Side-chain replacements in a nanobody against an isochorismatase family protein

The target is an isochorismatase family protein from Fusobacterium nucleatum subsp. polymorphum.

Target sequence: MQHFSRDEKGLLFKEEDREFQNGFEPLRNEIVFQKNVNSAFIGTGLEKYLKDNSIDTLFIVGVSLPHCVSTTVRMASNLGFDITLIEDATISFEITDYFTGEKLSPEDVHRYNISALNEEFCKVINTEAFLNNY

Starting nanobody, numbered sequentially along the chain: QVQLVESGGGLVQAEGSLRLSCLVSGDVLSNARWGWYRQAPGKQREFVARIFSSGRTQYADSVRGRFTISKDNSKKTLYLQMGSLQPEDTAVYYCRLNDLGIYWGQGTQVTVSS

Modelled complex:
């Protein structure tokens, strides 16, 4: 699930079959889009909606960070949006290390994927910074 | 407190050039997002150009190839070099900073005459 906003207003994106994260429930002027692939932009009408409404600044949250969230952030950045990722409002899961066959902890998966996105594709902040400044 | 002051606007003939400057005062984080927007009469404000902390730049399709965004961290100044200007580029140009909050300058008028 991802958050998208126009300046000081919020726009929420809900993954099919998932609840909104705590503190990011839709406001009355927010719209929910449904997606079926890793990118929130493919098959959802989201890009058209954002451009038709002159929205270019997005705040993104959701699950999972390495997959749907990362794909959406990278695509939004390449489409010319100003992206801020709220890192502690995303979730990473344990995965299997390709090289060793051992489990990589959710914490390590998170740190690596946040670091790979930061500055190149988005600005990274936490929930506290978001709530205090936006 | 962050403040942004634009300068460098004015009247220019079509195909001419201008360089806009935006002086930023106050504390700015290294991961701040710096950009230029513009608003023509009767239209919504639109994105023009953005520069990332990595040095990566983005441009609106309408200005790509004609405008160049840059910044000088030591002078805390953002620039927009505008070339091959056309009457459609006439607008108030705004400096914008996304850095723990969104900050706007007062705007500087650019008028391109034919």
């Amino acid at each position: 699930m991802q958050h998208f906003s126009r300046d000081e207003k919020g726009l929420l994106f809900k993954e099919e079959d998932r609840e909104f994260q705590n503190g990011f429930e839709p406001l009355r002027n927010e719209i929910v889009f449904q997606k079926n692939v890793n990118s929130a932009f493919i098959g959802t009408g989201l890009e058209k909606y954002l451009k038709d409404n002159s929205i270019d600044t997005l705040f993104i949250v959701g699950v999972s960070l390495p997959h749907c969230v990362s794909t959406t952030v990278r695509m939004a950045s390449n489409l010319g949006f100003d992206i801020t990722l709220i890192e502690d409002a995303t979730i990473s899961f344990e995965i299997t290390d390709y090289f060793t066959g051992e489990k990589l902890s959710p914490e390590d998966v998170h740190r690596y994927n946040i670091s790979a996105l930061n500055e190149e594709f988005c600005k990274v902040i936490n929930t506290e910074a978001f709530l205090n400044n936006y | 407190q962050v403040q942004l002051v634009e300068s460098g606007g004015g009247l220019v003939q079509a195909e001419g050039s201008l360089r806009l400057s935006c002086l930023v005062s106050g504390d700015v984080l290294s991961n701040a997002r710096w950009g230029w927007y513009r608003q023509a009469p009767g239209k919504q404000r639109e994105f023009v150009a953005r520069i990332f902390s990595s040095g990566r730049t983005q441009y609106a399709d309408s200005v790509r190839g004609r405008f160049t965004i840059s910044k000088d961290n030591s002078k805390k100044t953002l620039y927009l070099q505008m070339g091959s200007l056309q009457p459609e580029d006439t607008a108030v140009y705004y400096c914008r900073l996304n850095d723990l909050g969104i900050y706007w300058g007062q705007g500087t008028q650019v008028t391109v005459s034919s």

Every structure and binding outcome here is a computed prediction rather than a measurement.

Trial 1. In the nanobody's CDR2 loop, S54 only grazes target E119 and E120. Could you tell me whether S54→H tends to improve or spoil binding? Prediction: It tends to improve it, and this variant becomes the baseline, the design on which further replacements are made. H54 grazes the same glutamates, while binder N31 loses a hydrogen bond to target K123. The contacts do not explain the gain.

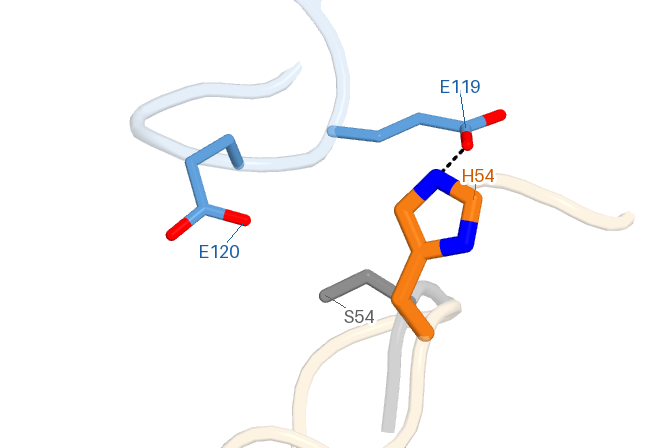
S54→H beside target E119 and E120, with the old side chain gray, the new one orange and target residues blue. In every panel, a dashed line is a polar contact in that particular model; the text goes by what most predictions agree on, which may be fewer bonds.

Trial 2. Binder N31 rests against target K123. In CDR3, R96 hydrogen-bonds to target T57 and forms a salt bridge with target D82, while I102 lies against target Y134. Are N31→Y, R96→W and I102→Y together likely to strengthen binding? Prediction: No, they probably weaken it greatly, and the baseline stays. No reliable binding pose emerges. Losing the charge pair or crowding in three aromatic side chains could be responsible.

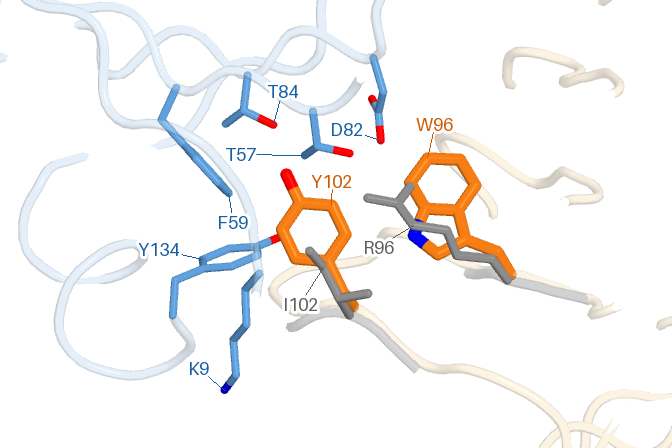
I102→Y and R96→W, laid onto the baseline pose, near target T57, D82 and Y134.

Trial 3. In the binder's CDR3, D99 forms a salt bridge with target K123, L100 touches target N133, and I102 touches target Y134. Does the variant with D99→L, L100→A and I102→V bind more tightly than the baseline? Prediction: No, far less tightly, so it is set aside. It cannot be placed on the target with confidence. Removing a charge while shortening two nonpolar side chains may leave the loop too little to hold.

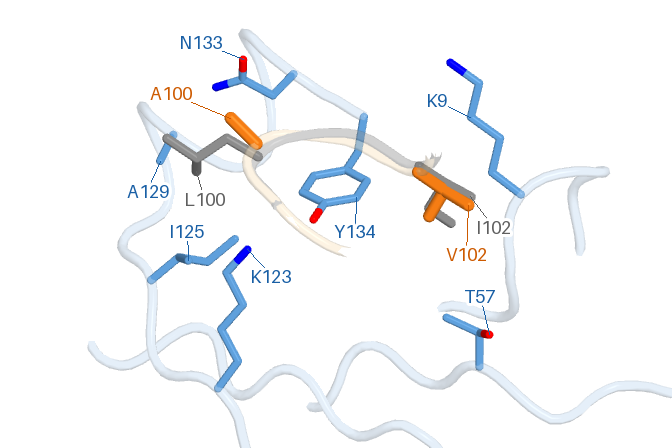
L100→A and I102→V, laid onto the baseline pose, near target K123, N133 and Y134.

Trial 4. Binder R50 pairs with target D56, hydrogen-bonds to the backbone of target G80 and leans on target D82. Binder L100 touches target N133, and the backbone of binder G101 hydrogen-bonds to target Y134. With R50→Y, L100→Q and G101→L, is the nanobody a weaker or stronger partner? Prediction: Much weaker, it appears, and the baseline stands. Its pose is uncertain. Tyrosine lacks arginine's charge, and leucine may restrict a turn that glycine allows, but these effects are not separated.

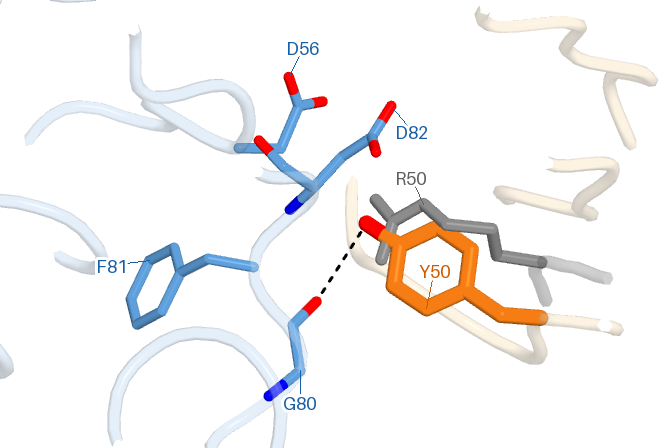
R50→Y with target D56, G80, F81 and D82.

Trial 5. In CDR1, binder R33 lies against target D82 and C122, forming a salt bridge with the first and a hydrogen bond to the backbone of the second. Binder R50 pairs with target D56, and binder I102 meets target Y134. Judge the variant with R33→I, R50→K and I102→V: does binding drop? Prediction: Yes, it drops sharply, and nothing is kept. No convincing complex is modelled. The acidic patch plausibly prefers arginine, since isoleucine is uncharged and lysine offers fewer hydrogen bonds.

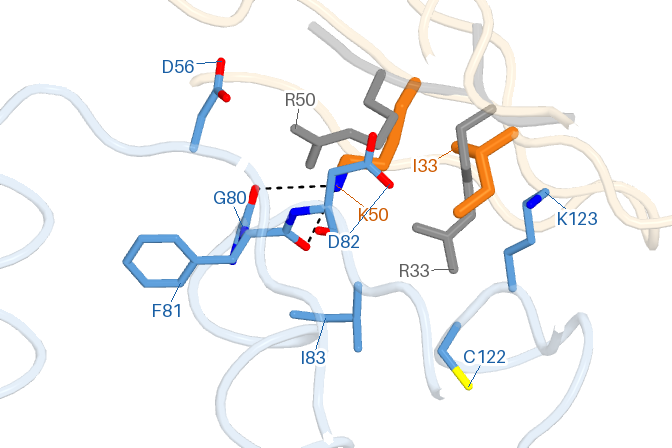
R33→I and R50→K with target D56, G80, D82 and C122.

Trial 6. Binder D99 offers its negative charge to target K123. Would you say that D99→W alone tends to improve or spoil binding? Prediction: It tends to spoil it severely, so aspartate stays. The variant has no dependable pose. This time the loss belongs to one position, although the cause could be either the missing salt bridge or the bulk of tryptophan within the loop.

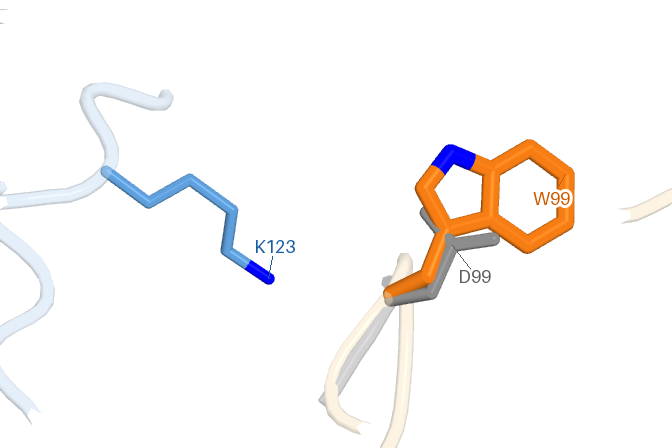
D99→W beside target K123.

Trial 7. Binder N98 hydrogen-bonds to target D82 and Y134 and nestles against that tyrosine, while binder R50 contacts target D56, G80 and D82. Are R50→K and N98→T likely to strengthen binding? Prediction: No, they probably weaken it greatly, leaving the baseline unchanged. No pose can be trusted. Both new side chains resemble the old ones but reach less far, which suggests that geometry matters at one or both sites.

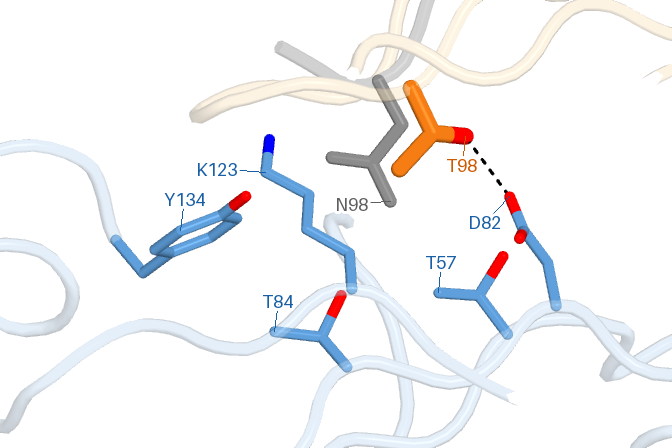
N98→T with target T57, D82, T84 and Y134.

Trial 8. Binder R56 only brushes target N78, E120 and F121, whereas binder R96 bonds to target T57 and D82. Does the variant with R56→G and R96→S bind more tightly than the baseline? Prediction: No, less tightly, and it is dropped. Neither new residue keeps a steady contact, and the nanobody shifts. Its Q44 and R45 gain contacts with target D52 and D56 respectively, but its Y37 and R50 lose their bonds to target D56. Losing the better-connected R96 is the likelier cause.

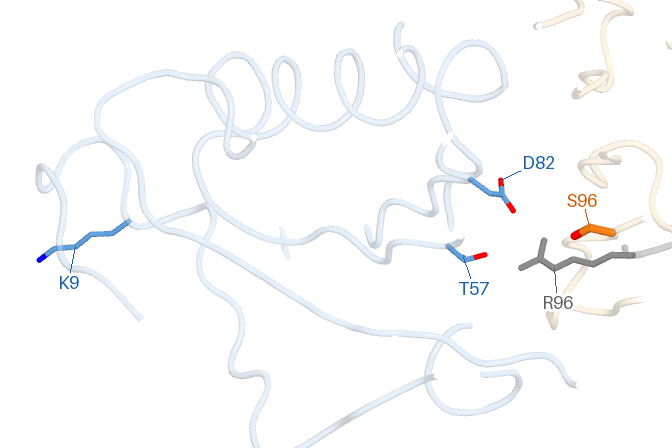
R96→S with target K9, T57 and D82.

Trial 9. The neutral amide of binder N98 links target D82 and Y134 through hydrogen bonds. Is the N98→E variant a weaker or stronger partner for the target? Prediction: Far weaker, it appears, so asparagine remains. No reliable placement is found. Glutamate would bring a longer, negatively charged side chain next to target D82 and remove a hydrogen-bond donor, probably a poor match.

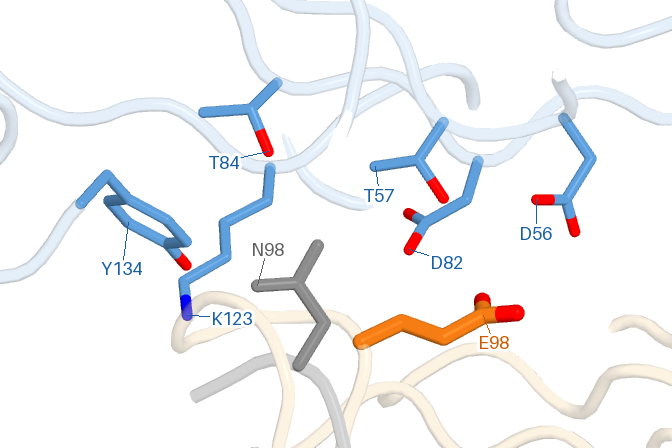
N98→E, laid onto the baseline pose, near target D56, D82, T84 and Y134.

Trial 10. Binder N31 touches target K123, and binder R33 holds target D82 by a salt bridge while also contacting target C122. Judge N31→L with R33→H: does binding drop? Prediction: Yes, it drops, and the baseline stays. L31 makes no lasting contact. H33 hydrogen-bonds to target D82 and the backbone of target K123, and binder N98 gains a hydrogen bond to target T84. These may not repay the salt bridge lost with a mostly neutral histidine.

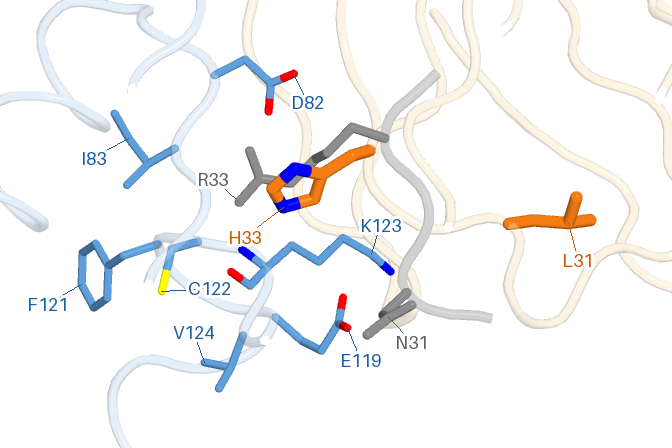
R33→H and N31→L with target D82, C122 and K123.

Trial 11. Binder S53 scarcely reaches target E119, and binder L100 rests on target N133. Can you tell me whether S53→E with L100→Y tends to improve or spoil binding? Prediction: It tends to improve it, and both replacements enter the baseline. E53 has no steady partner, but Y100 spreads across target K123, I125, A129 and N133. The ring's broader packing is the likely benefit, though it is not tested alone.

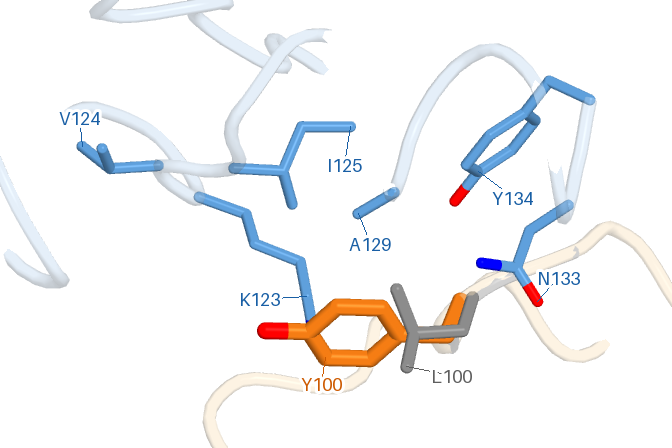
L100→Y with target K123, I125, A129 and N133.

Trial 12. Binder R33 now contacts target D82, I83, T84 and K123. Binder D99 pairs with that lysine, and binder Y100 covers the patch beside it. Are R33→K, D99→E and Y100→L likely to strengthen binding? Prediction: No, they probably weaken it greatly, and none is kept. The complex cannot be modelled confidently. Every charge is preserved, so the loss presumably reflects altered reach, hydrogen bonding or aromatic packing.

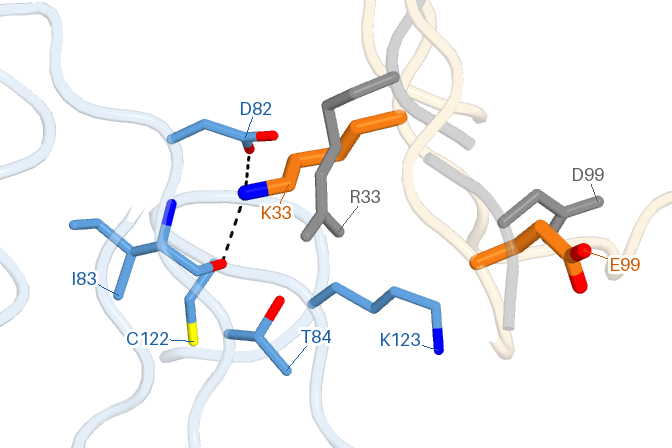
R33→K and D99→E with target D82, I83, T84 and K123.

Trial 13. Binder F52 has no steady target contact in this baseline, and binder G101 hydrogen-bonds through its backbone to target Y134. Does the variant with F52→K and G101→S bind more tightly? Prediction: No, less tightly, so the baseline holds. K52 gains a salt bridge with target E120, and S101 keeps the backbone bond. Other hydrogen bonds appear, but binder Y37 and R50 lose their bonds to target D56, and binder R33 no longer presses against target D82. The gains seem not to cover those losses.

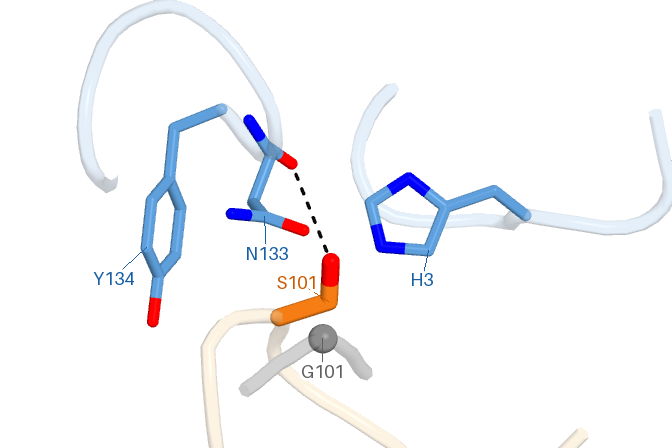
G101→S with target H3, N133 and Y134.

Trial 14. Binder W34 has no steady target contact, binder H54 hydrogen-bonds to the backbone of target E119, and binder R56 now hydrogen-bonds to target S77. With W34→L, H54→S and R56→N, is the nanobody a weaker or stronger partner? Prediction: Stronger, it appears, and this becomes the baseline. The pose shifts, with S54 hydrogen-bonding to target E119, and N56 to target E120 and the E119 backbone. Binder F47 settles on target G80, and binder F52 on target E119 and C122, although binder Y37 and R50 lose their bonds to target D56. Smaller polar side chains may let CDR2 sit closer, and L34 could contribute indirectly.

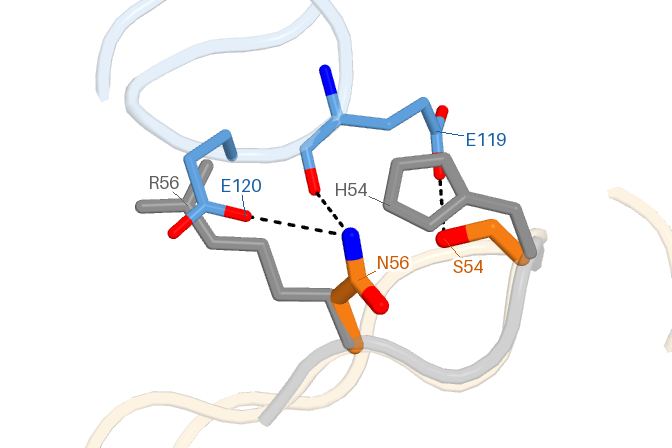
R56→N and H54→S beside target E119 and E120, with the old binder laid onto the new pose.

Trial 15. Binder N31 now lacks a steady contact, while binder Q58 hydrogen-bonds to target S77 and the backbone of target E120. Judge N31→T with Q58→N: does binding drop? Prediction: Yes, it drops, and neither is carried forward. T31 also finds no partner, and N58 only skims the same two target residues, though binder W104 gains contact with target D56. Asparagine is one carbon shorter than glutamine, probably too short to keep those hydrogen bonds.

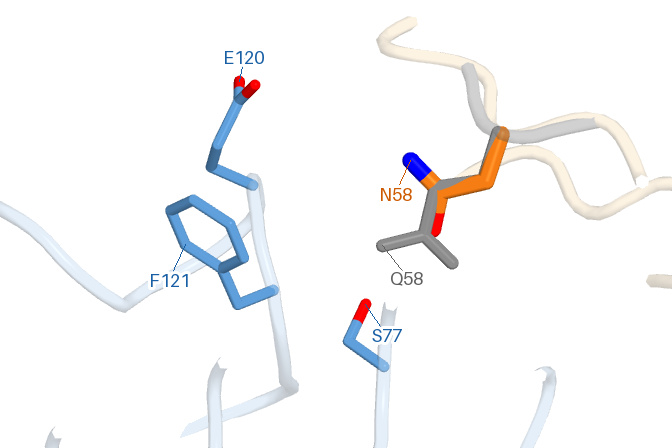
Q58→N with target S77, E120 and F121.

Trial 16. Binder R96 now forms salt bridges with both target D56 and D82 and hydrogen-bonds to target T57. Would you tell me whether R96→P tends to improve or spoil binding? Prediction: It tends to spoil it severely, so arginine stays. No credible pose remains. Proline can make none of those side-chain bonds, and it may also distort the backbone at the base of CDR3.

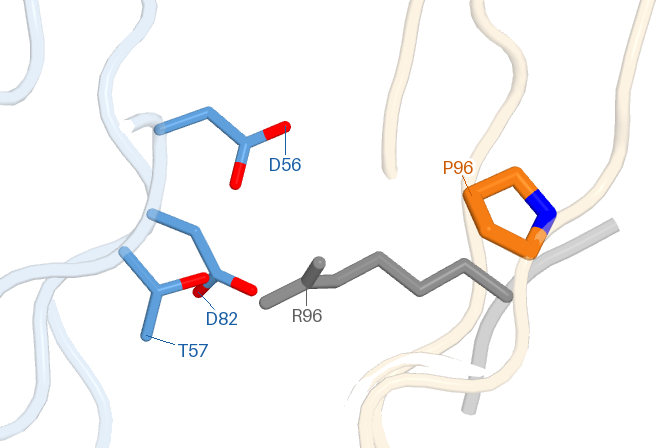
R96→P with target D56, T57 and D82.

Trial 17. Binder L29 makes no steady contact. Binder E53 now pairs with target K123 and bonds through its backbone to target E119, despite their like charges, while binder Q58 bonds to target S77 and E120. Are L29→F, E53→S and Q58→N likely to strengthen binding? Prediction: No, they probably weaken it, and the baseline stays. F29 finds no partner, S53 trades the salt bridge for a hydrogen bond to target E119, and N58 again makes only faint contact. Easing the repulsion apparently fails to offset the lost bonds.

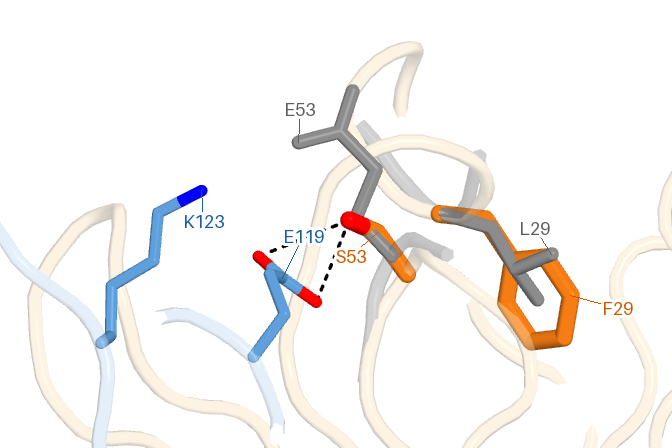
E53→S and L29→F with target E119 and K123.

The best design overall comes from trial 14 and is predicted to bind far better than the starting nanobody. It carries W34→L, S53→E, R56→N and L100→Y, with position 54 back at serine.

Final sequence: QVQLVESGGGLVQAEGSLRLSCLVSGDVLSNARLGWYRQAPGKQREFVARIFESGNTQYADSVRGRFTISKDNSKKTLYLQMGSLQPEDTAVYYCRLNDYGIYWGQGTQVTVSS

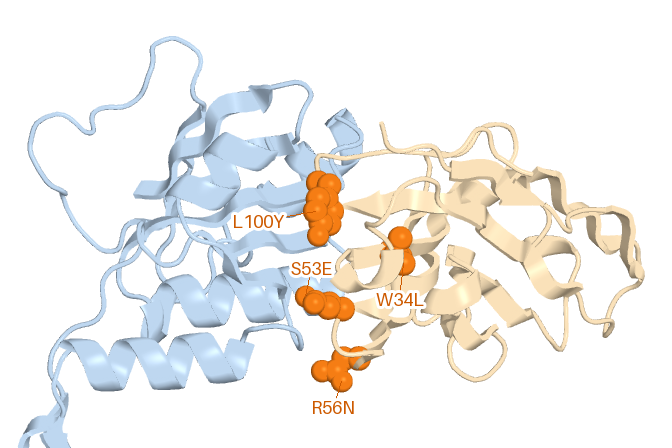
The whole final complex, with the target pale blue, the binder pale orange and side chains that differ from the start as orange spheres.

What does this target want from a binder? The predictions favor arginines at binder positions 33, 50 and 96 around target D82, with binder R96 and R45 also pairing with target D56. In CDR3 they favor a neutral amide at 98, linking target D82 and Y134, and retaining D99, G101 and I102 beside the target's C-terminal residues. Tyrosine at 100 accompanies a gain, although its broad packing does not persist in the final pose.

Near target E119 and E120, the predictions favor small polar side chains at binder positions 54 and 56 in combination, though histidine does better than serine at 54 in the starting context. They also favor phenylalanine at 52, glutamate at 53 within reach of target K123, and the full length of glutamine at 58.

The predictions argue against stripping the arginines from the acidic patch, placing an acid at binder position 98 or putting tryptophan at 99. They also caution against assuming that a similar side chain, such as lysine for arginine, will serve equally well. Only positions 54, 96, 98 and 99 are tested alone, so the other preferences are inferred from combined replacements and modelled contacts.